The target was the ascorbate-specific EIIA component of a phosphotransferase system (PTS) from Bacillales, possibly a single domain of the full protein.

Target sequence: MFLSRLTKELVQFEEKIDSWEQAIELASNPLLENGSIKESYVKAMIENVKNFGPYIVLMPQVAMPHARPEDGVEKTGISLLVVKEKVLFETDKSANLFLVLAAEDATNHLTLLQEISDFLSIEENIETLLNATNYEEFLNNLRGK

Starting binder, a 63-residue minibinder: MEKIFKIMRYLIHRYGGRKNRIFRRILEVMIDFLEDEFEESGVSEEEVKKILKKIKKWIKKRQ

Folding the sequences together gives this model.
């Protein structure tokens, strides 16, 4: 289940982040600290956005930073950063939610993407994430649904 | 394999976003990732076909 992957340490709340690079770095820190990803994975995600544009922006409020397993994934996992003030990538792309996806292989990648799709397809879930200001509010509001 | 990925993108465009644009966007990410892994020798042709079969079933269930 999607929510069970997001323990307190993996969910962060900020008012403002100066750049999309910093947002990806901050969102990635819990996965670095628990050994799920290497620094090379963070660098790869940022380089991919620079090289290919902000392909990680799924919709105006939601970005899903990701790279290849061989770029530096040790364990499958996700992390979430909620930023109250939208973070700009380009003049027409932005995000408030940074959902970092790390998958060990193609099968785990598909599993995570399916869980994320099922969760985000419910519009109320997106609104709840955008309005949460701390983990307790995040967890209680989503579990009450 | 190029033709199979092209067919999958057509199916996603035609059927994947009928009711939910986020579902289509996620499917596009899945296909792009899978194609990239195949071209970079990160995944075998057999594994690609297995994953594409799962994606086709998932699209059909969401119809």
């Amino acid at each position: 289940m999607f929510l069970s992957r997001l323990t307190k340490e993996l969910v962060q709340f900020e008012e403002k982040i100066d750049s999309w690079e910093q947002a990806i770095e901050l969102a990635s820190n819990p996965l670095l600290e628990n050994g799920s990803i290497k620094e090379s994975y963070v660098k790869a995600m940022i380089e991919n956005v620079k090289n290919f544009g902000p392909y990680i922006v799924l919709m105006p409020q939601v970005a899903m930073p990701h790279a290849r397993p061989e770029d530096g994934v040790e364990k499958t996992g996700i992390s979430l950063l909620v930023v109250k003030e939208k973070v700009l990538f380009e003049t027409d792309k932005s995000a408030n939610l940074f959902l970092v996806l790390a998958a060990e292989d193609a099968t785990n990648h598909l599993t995570l993407l399916q869980e994320i799709s099922d969760f985000l397809s419910i519009e109320e879930n997106i609104e709840t994430l955008l309005n949460a200001t701390n983990y307790e509010e995040f967890l209680n509001n989503l579990r009450g649904k | 394999m190029e033709k199979i990925f092209k067919i999958m993108r057509y199916l996603i465009h035609r059927y994947g976003g009928r009711k939910n644009r986020i579902f289509r966007r996620i499917l596009e990410v899945m296909i792009d990732f899978l194609e990239d892994e195949f071209e970079e020798s990160g995944v075998s042709e057999e594994e690609v076909k297995k994953i594409l079969k799962k994606i086709k079933k998932w699209i059909k269930k969401r119809q």

The site combined a mostly helical stretch of the target, from Ala106 to Ser121, with the region from Tyr55 to Glu70, which was mostly loop. It offered nonpolar side chains such as Leu58, Met59, Met64, Leu110, Leu113 and Leu120, alongside the charged Arg68, Glu70 and Asp118. The binder faced it with its second and third helices. All structures here were computed, and every outcome was judged from those modelled interfaces rather than measured. Each step altered the running best, initially the starting binder, and was compared with it.

Step 1 made Ile26Leu, and predicted binding was far weaker. In the binder's second helix, Ile26 had rested against the target's Met64, Leu113 and Ser117. With leucine, the complex could not be modelled reliably. The two side chains are equally large and nonpolar but branch differently, so shape may have mattered in this version of the binder. The substitution was dropped.

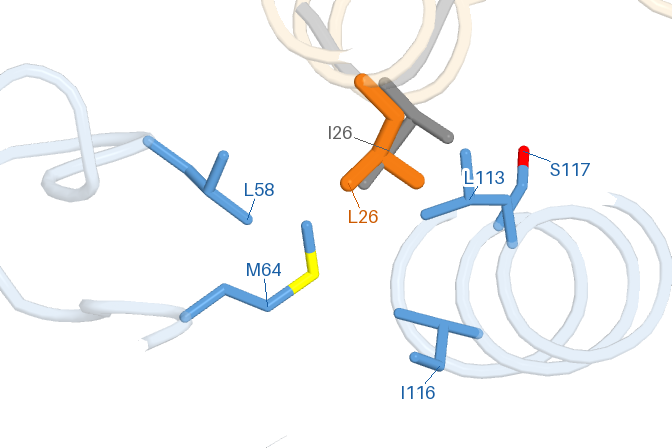
Ile26Leu beside the target's Leu58, Met64, Leu113, Ile116 and Ser117, with the old side chain gray, the new one orange and target residues blue. These views use one predicted model apiece and draw its polar contacts as dashes; the description keeps to bonds found in a majority of the models.

Step 2, Glu40Trp, left predicted binding about the same. Glu40, further along that helix, had formed a salt bridge with the target's Arg68, which tryptophan only grazed. Among other shifts, the binder's Ser41 gained a hydrogen bond to the target's Glu70, while the binder's Arg62 lost one to Ser121. The salt bridge appeared dispensable, and the running best stood.

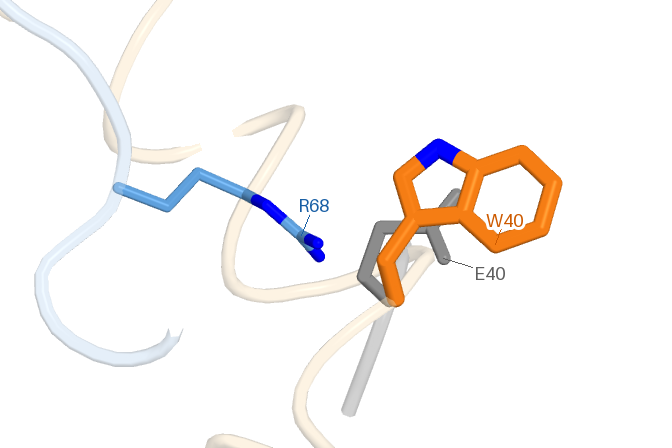
Glu40Trp with the target's Arg68.

With Lys54Glu in step 3, the design was predicted to bind worse. Lys54, in the third helix, had lain against the target's Leu110, and the variant had no dependable placement. Lysine's long hydrocarbon stem can cover a leucine, whereas glutamate is shorter and reverses the charge. Either difference could have contributed, and lysine stayed.

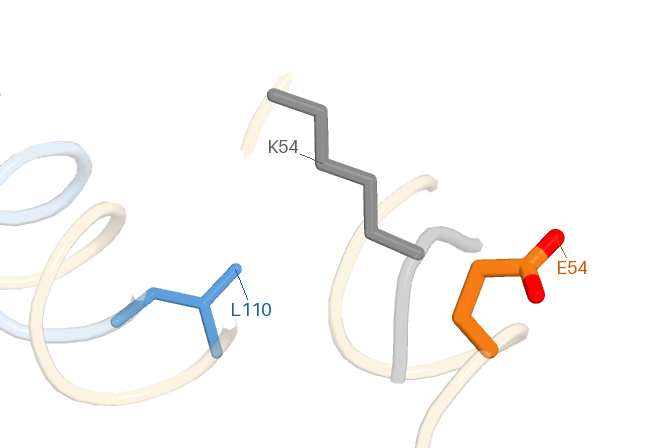
Lys54Glu near the target's Leu110, with the variant laid onto the earlier design's pose.

Phe33His, in step 4, was predicted to impair binding. The binder's Phe33 had sat in the second helix against the target's Pro69, Ala106 and His109. Histidine kept a ring but made it smaller and more polar, probably a poorer match for proline and alanine. The variant's position on the target was uncertain, and it was set aside.

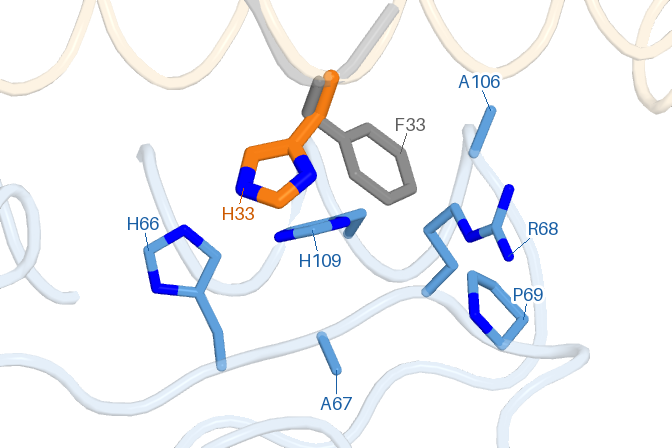
Phe33His among the target's His66, Ala67, Arg68, Pro69, Ala106 and His109.

Step 5 made Glu2Lys, and predicted binding was far stronger. Neither residue, at the start of the first helix, touched the target consistently. Elsewhere, the binder's Ile26 exchanged the target's Met64 for Ile116, and the salt bridge to the target's Arg68 passed from Glu40 to Glu37. These small shifts did not explain so large a gain, although an indirect effect of the charge reversal was possible. This variant became the running best.

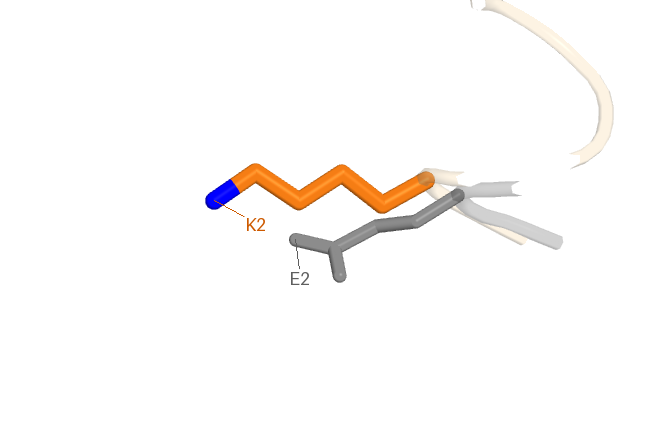
Glu2Lys, with no target residue close enough to be drawn.

Step 6 combined Arg25Tyr, Glu40Asp and Arg62Thr, and the result was predicted to bind far worse. The binder's Arg25 had hydrogen-bonded to the backbone of the target's Val57, Glu40 had leaned on Arg68, and Arg62, in the terminal loop, had paired with Asp118. No trustworthy arrangement emerged for the variant. Losing both long, positive arginines may have been costly, but the substitutions could not be separated, and all were discarded.

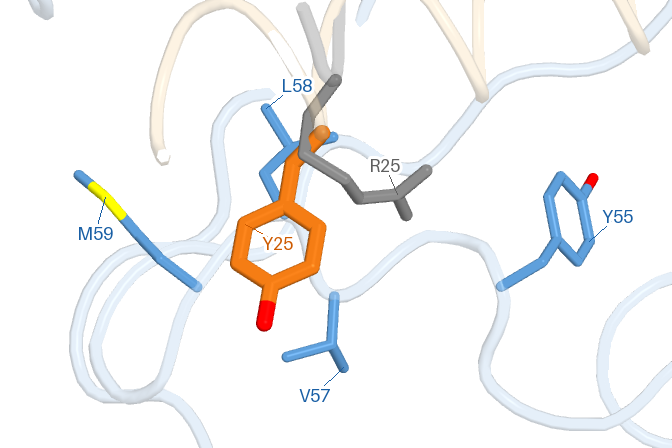
Arg25Tyr beside the target's Tyr55, Val57, Leu58 and Met59.

Together, Phe23Lys, Ile26Leu and Glu40Asn were predicted to improve binding in step 7. Leu26 kept the isoleucine's contacts with the target's Ile116 and Ser117, gave up Leu113, and reached Leu58 and Met64. Lys23, like the phenylalanine, only brushed the target's Ser117, and Asn40 still lay against Arg68. The binder's Trp58 picked up the target's Leu113, while Arg62 lost its salt bridge to Asp118.

Broader nonpolar contact may have helped, but no single substitution could be credited. Ile26Leu had been strongly disfavored alone in step 1, so its effect seemed to depend on the rest of the binder, which now included Lys2. All three were carried into the new running best.

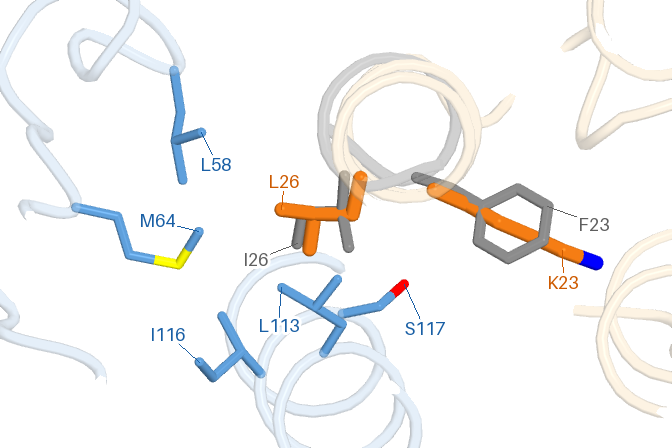
Ile26Leu and Phe23Lys with the target's Leu58, Met64, Leu113, Ile116 and Ser117.

Step 8 made Glu37Gln, with little change in predicted binding. The binder's Glu37 had formed a salt bridge with the target's Arg68 while sitting near the like-charged Glu70. Neutral glutamine gave up the bridge and hydrogen-bonded to Glu70, and the binder's Asn40 lost touch with Arg68. Lost attraction and relieved repulsion may have cancelled out. Glutamate was retained.

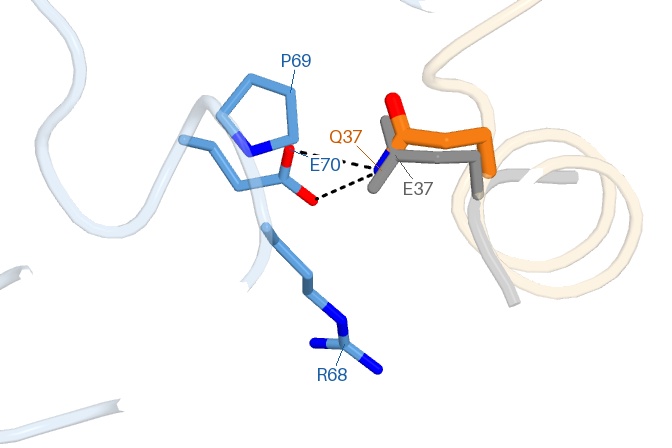
Glu37Gln with the target's Arg68, Pro69 and Glu70.

Predicted binding was essentially unchanged by Arg25Lys in step 9. In the running best, Arg25 had touched the target's Leu58 and hydrogen-bonded to the backbone of Tyr55. Lysine kept only the Leu58 contact, suggesting that a long, positive side chain sufficed without the hydrogen bond. It was not adopted.

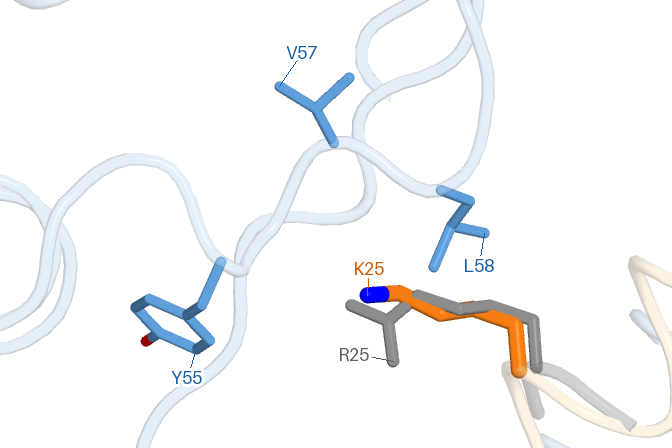
Arg25Lys with the target's Tyr55, Val57 and Leu58.

In step 10, Glu37Asn, Lys54Asn and Gln63Phe gave far weaker predicted binding. Asn37 lost the salt bridge to the target's Arg68 and scarcely reached Glu70. Asn54 left the target's Leu110 for a glancing contact with Gln114, and Phe63 lost the terminal glutamine's faint contact with Asp118. The binder shifted: its Met30 came away from the target's His109 and Leu110, and its Asn20 lost a hydrogen bond to Ser121. New bonds from the binder's Lys23 to Ser117 and Asp118 did not compensate. Uncovering Leu110 was a plausible cause, consistent with step 3, and the set was dropped.

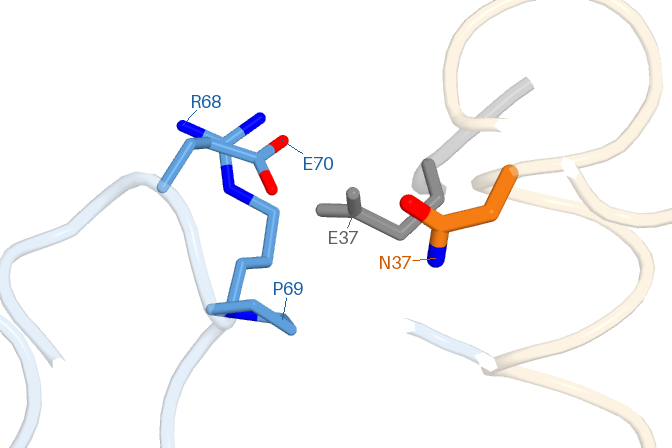
Glu37Asn with the target's Arg68, Pro69 and Glu70.

The step 11 variant, with Phe23's replacement changed again by Lys23Tyr, plus Leu26His and Glu37Tyr, was predicted to bind far worse. Lys23 had hardly touched the target, but Leu26 had nestled among its Leu58, Met64, Ile116 and Ser117, and Glu37 had paired with its Arg68. The variant could not be placed with confidence. A polar histidine in those largely nonpolar surroundings was a likely problem, though the tyrosines may have contributed. None was kept.

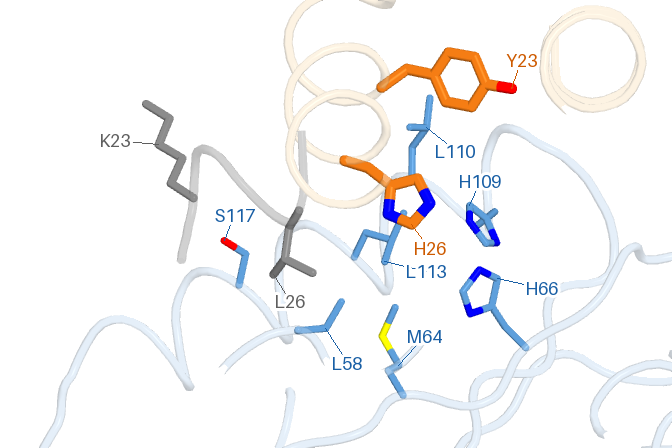
Leu26His and Lys23Tyr with the target's Leu58, Met64, His66, His109, Leu110, Leu113 and Ser117.

Step 12 introduced Arg25Val, Lys54Leu and Trp58Ser, which together were predicted to impair binding severely. The binder's Trp58 had spread from the third helix across the target's Leu110, Leu113, Gln114 and Ser117, a surface much too broad for serine to cover. Arg25, against the target's Tyr55 and Leu58, and Lys54, against its Leu110, both lost length and charge. With no reliable model of the complex, the tryptophan's share remained an inference. The running best was unchanged.

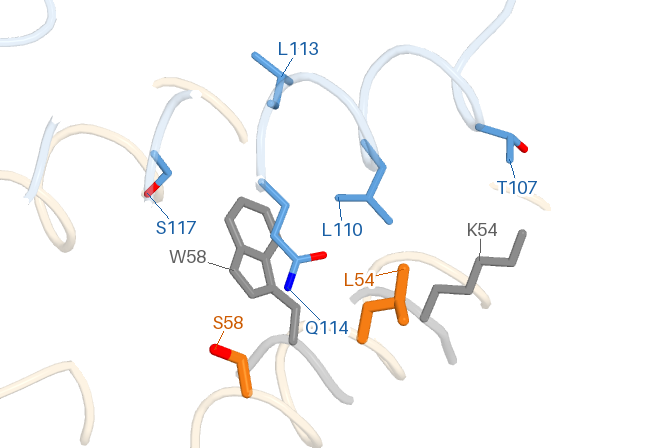
Trp58Ser and Lys54Leu with the target's Thr107, Leu110, Leu113, Gln114 and Ser117.

For Ile22Leu, Val29Ile and Glu37Gln in step 13, predicted binding stayed about level. Leu22 kept the isoleucine's contacts with the target's Met59 and Leu120 and added Leu58. Ile29 met the target's His66, where valine had met Leu113. Gln37 again traded the Arg68 salt bridge for a hydrogen bond to the target's Glu70, and also touched Pro69. Similar nonpolar side chains seemed acceptable at positions 22 and 29, but the set was not carried forward.

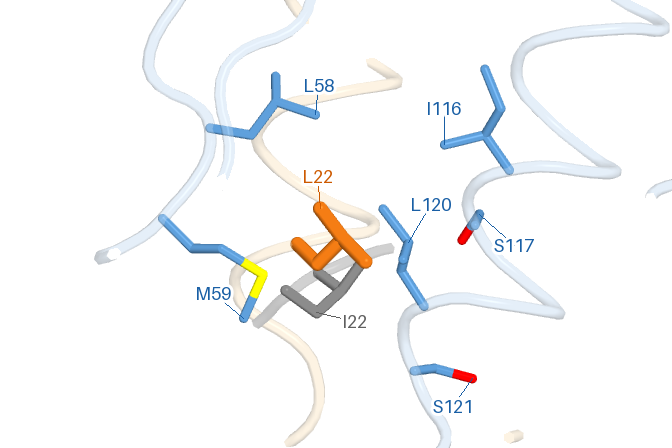
Ile22Leu with the target's Leu58, Met59, Ile116, Ser117, Leu120 and Ser121.

Step 14 brought Ile22Ala, Leu26Met and Phe33His, and predicted binding was much weaker. Ala22 still touched the target's Leu120 but no longer Met59. Met26 kept the leucine's contacts and added the target's Leu113. His33 abandoned the target's Pro69, Ala106 and His109 for His66, and the binder's Glu37 lost its salt bridge. Histidine at 33 had already been disfavored alone, so it probably contributed, perhaps along with the smaller residue at 22. The variant was discarded.

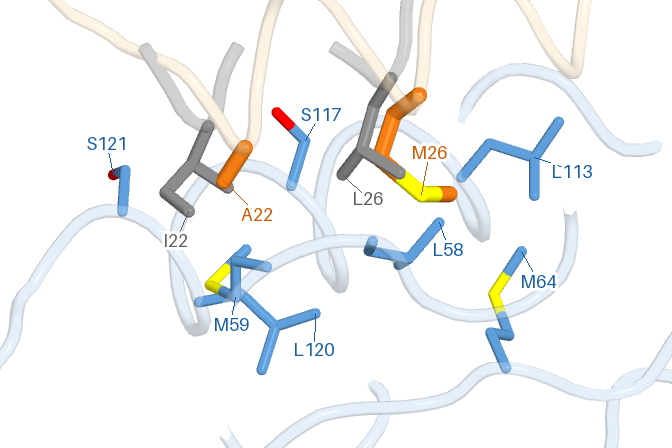
Leu26Met and Ile22Ala with the target's Leu58, Met59, Met64, Leu113, Ser117, Leu120 and Ser121.

Asn40Ile, in step 15, made no appreciable difference to predicted binding. Isoleucine lay against the target's Arg68, as asparagine had. The binder's Asp36 and Glu37 both lost their salt bridges to that arginine, while its Ser41 gained a hydrogen bond to it. This edge of the interface seemed able to rearrange at little cost. Asparagine stayed.

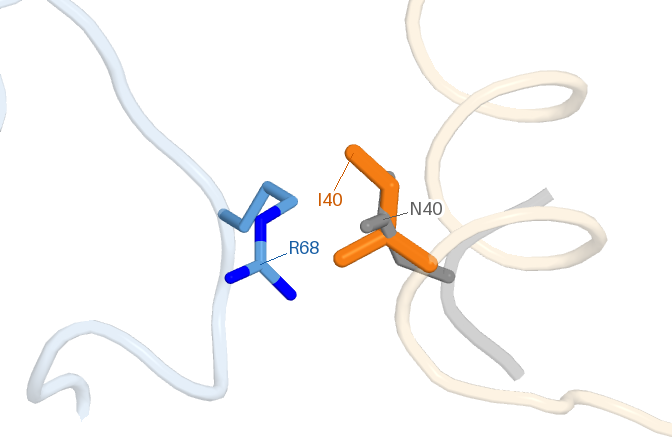
Asn40Ile with the target's Arg68.

Step 16 made Asp36Asn, and the design was predicted to bind about as well as before. Removing the charge from this second-helix residue reduced a salt bridge with the target's Arg68 to a light touch. The binder's Glu37 kept its own bridge, which may have been enough. The running best kept aspartate.

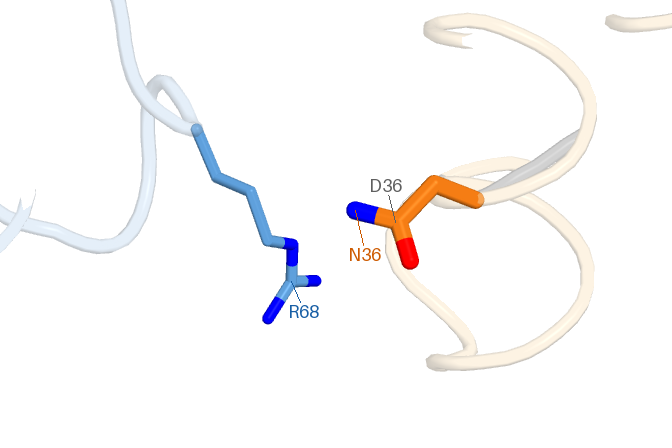
Asp36Asn with the target's Arg68.

With Phe33Asp, Leu34Pro and Asn40Asp in step 17, predicted binding was far weaker. Aspartate put a charge where the binder's ring had met the target's Pro69, Ala106 and His109. Leu34 had only skimmed the target's Ala106, but proline could have disrupted the second helix. Asn40 had rested on the target's Arg68. No convincing complex was obtained, so the causes could not be separated, and the set was dropped.

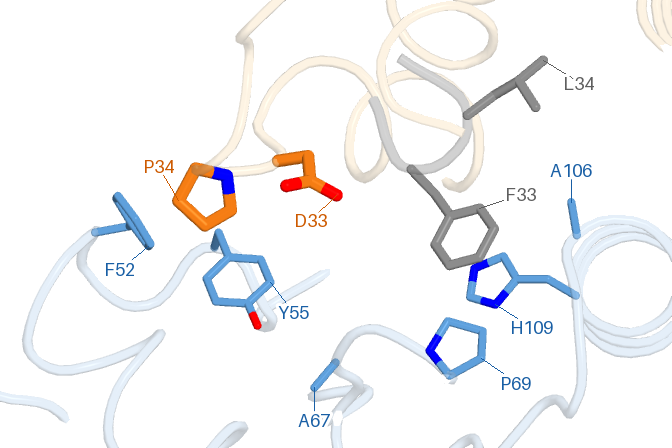
Phe33Asp and Leu34Pro, laid onto the earlier design's pose, with the target's Phe52, Tyr55, Ala67, Pro69, Ala106 and His109.

Step 18 combined Phe33Thr, Asp36Arg and Glu47Ile, and the variant was predicted to bind much worse. Thr33 kept the target's His109 but lost Pro69 and Ala106. Arg36 made no lasting contact and may have been repelled by the target's Arg68, which also lost the binder's Glu37 and Asn40. Position 47, in the third helix, had no regular target contact before or after. The missing ring and the reversed charge were both plausible causes, and nothing was kept.

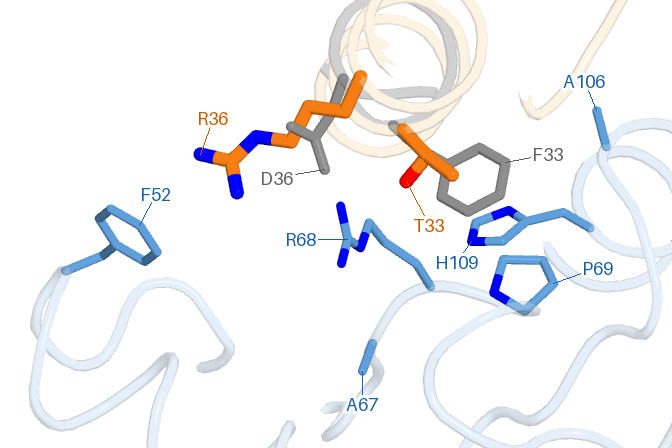
Phe33Thr and Asp36Arg with the target's Phe52, Ala67, Arg68, Pro69, Ala106 and His109.

The best design overall came from step 7 and carried Glu2Lys, Phe23Lys, Ile26Leu and Glu40Asn. It was predicted to bind far better than the starting binder, with a confidently modelled interface.

Final binder: MKKIFKIMRYLIHRYGGRKNRIKRRLLEVMIDFLEDEFENSGVSEEEVKKILKKIKKWIKKRQ

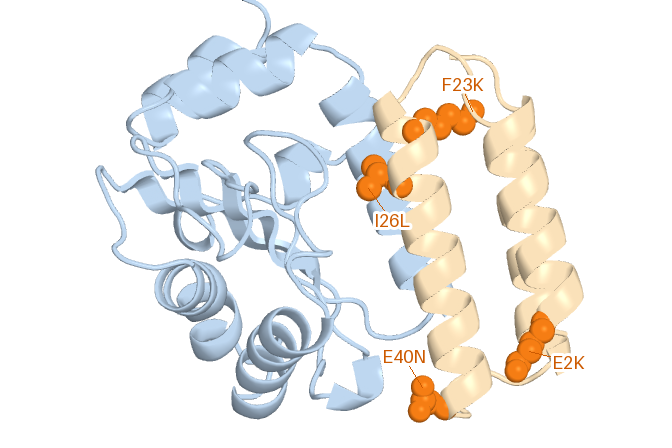
The whole final complex, with the target pale blue, the binder pale orange and side chains that differ from the start as orange spheres.

For this target, the predictions favored a largely nonpolar face on the binder's second helix. Phenylalanine at 33, against the target's Pro69, Ala106 and His109, had the most consistent support, since every variant replacing it fared worse. Isoleucine or leucine at 22 suited the target's Met59 and Leu120, and valine or isoleucine served at 29. Leucine at 26 fitted among the target's Leu58, Met64 and Ile116, but was favored only alongside other substitutions. The binder's Met30, Ile51, Lys54, Ile55 and Trp58 covered the target helix around Leu110. Of these, only Lys54 was tested alone, and it was preferred to glutamate.

The polar edge was more forgiving. Arginine or lysine served at binder position 25, and individual salt bridges to the target's Arg68 from positions 36, 37 and 40 were expendable. Lysine at 2 was strongly favored without touching the target. The predictions argued against smaller or more polar residues at 33 and glutamate at 54. More tentatively, because these came only in combinations, they argued against shrinking 22 or 58, histidine at 26, proline at 34, and a positive charge at 36 beside the target's Arg68.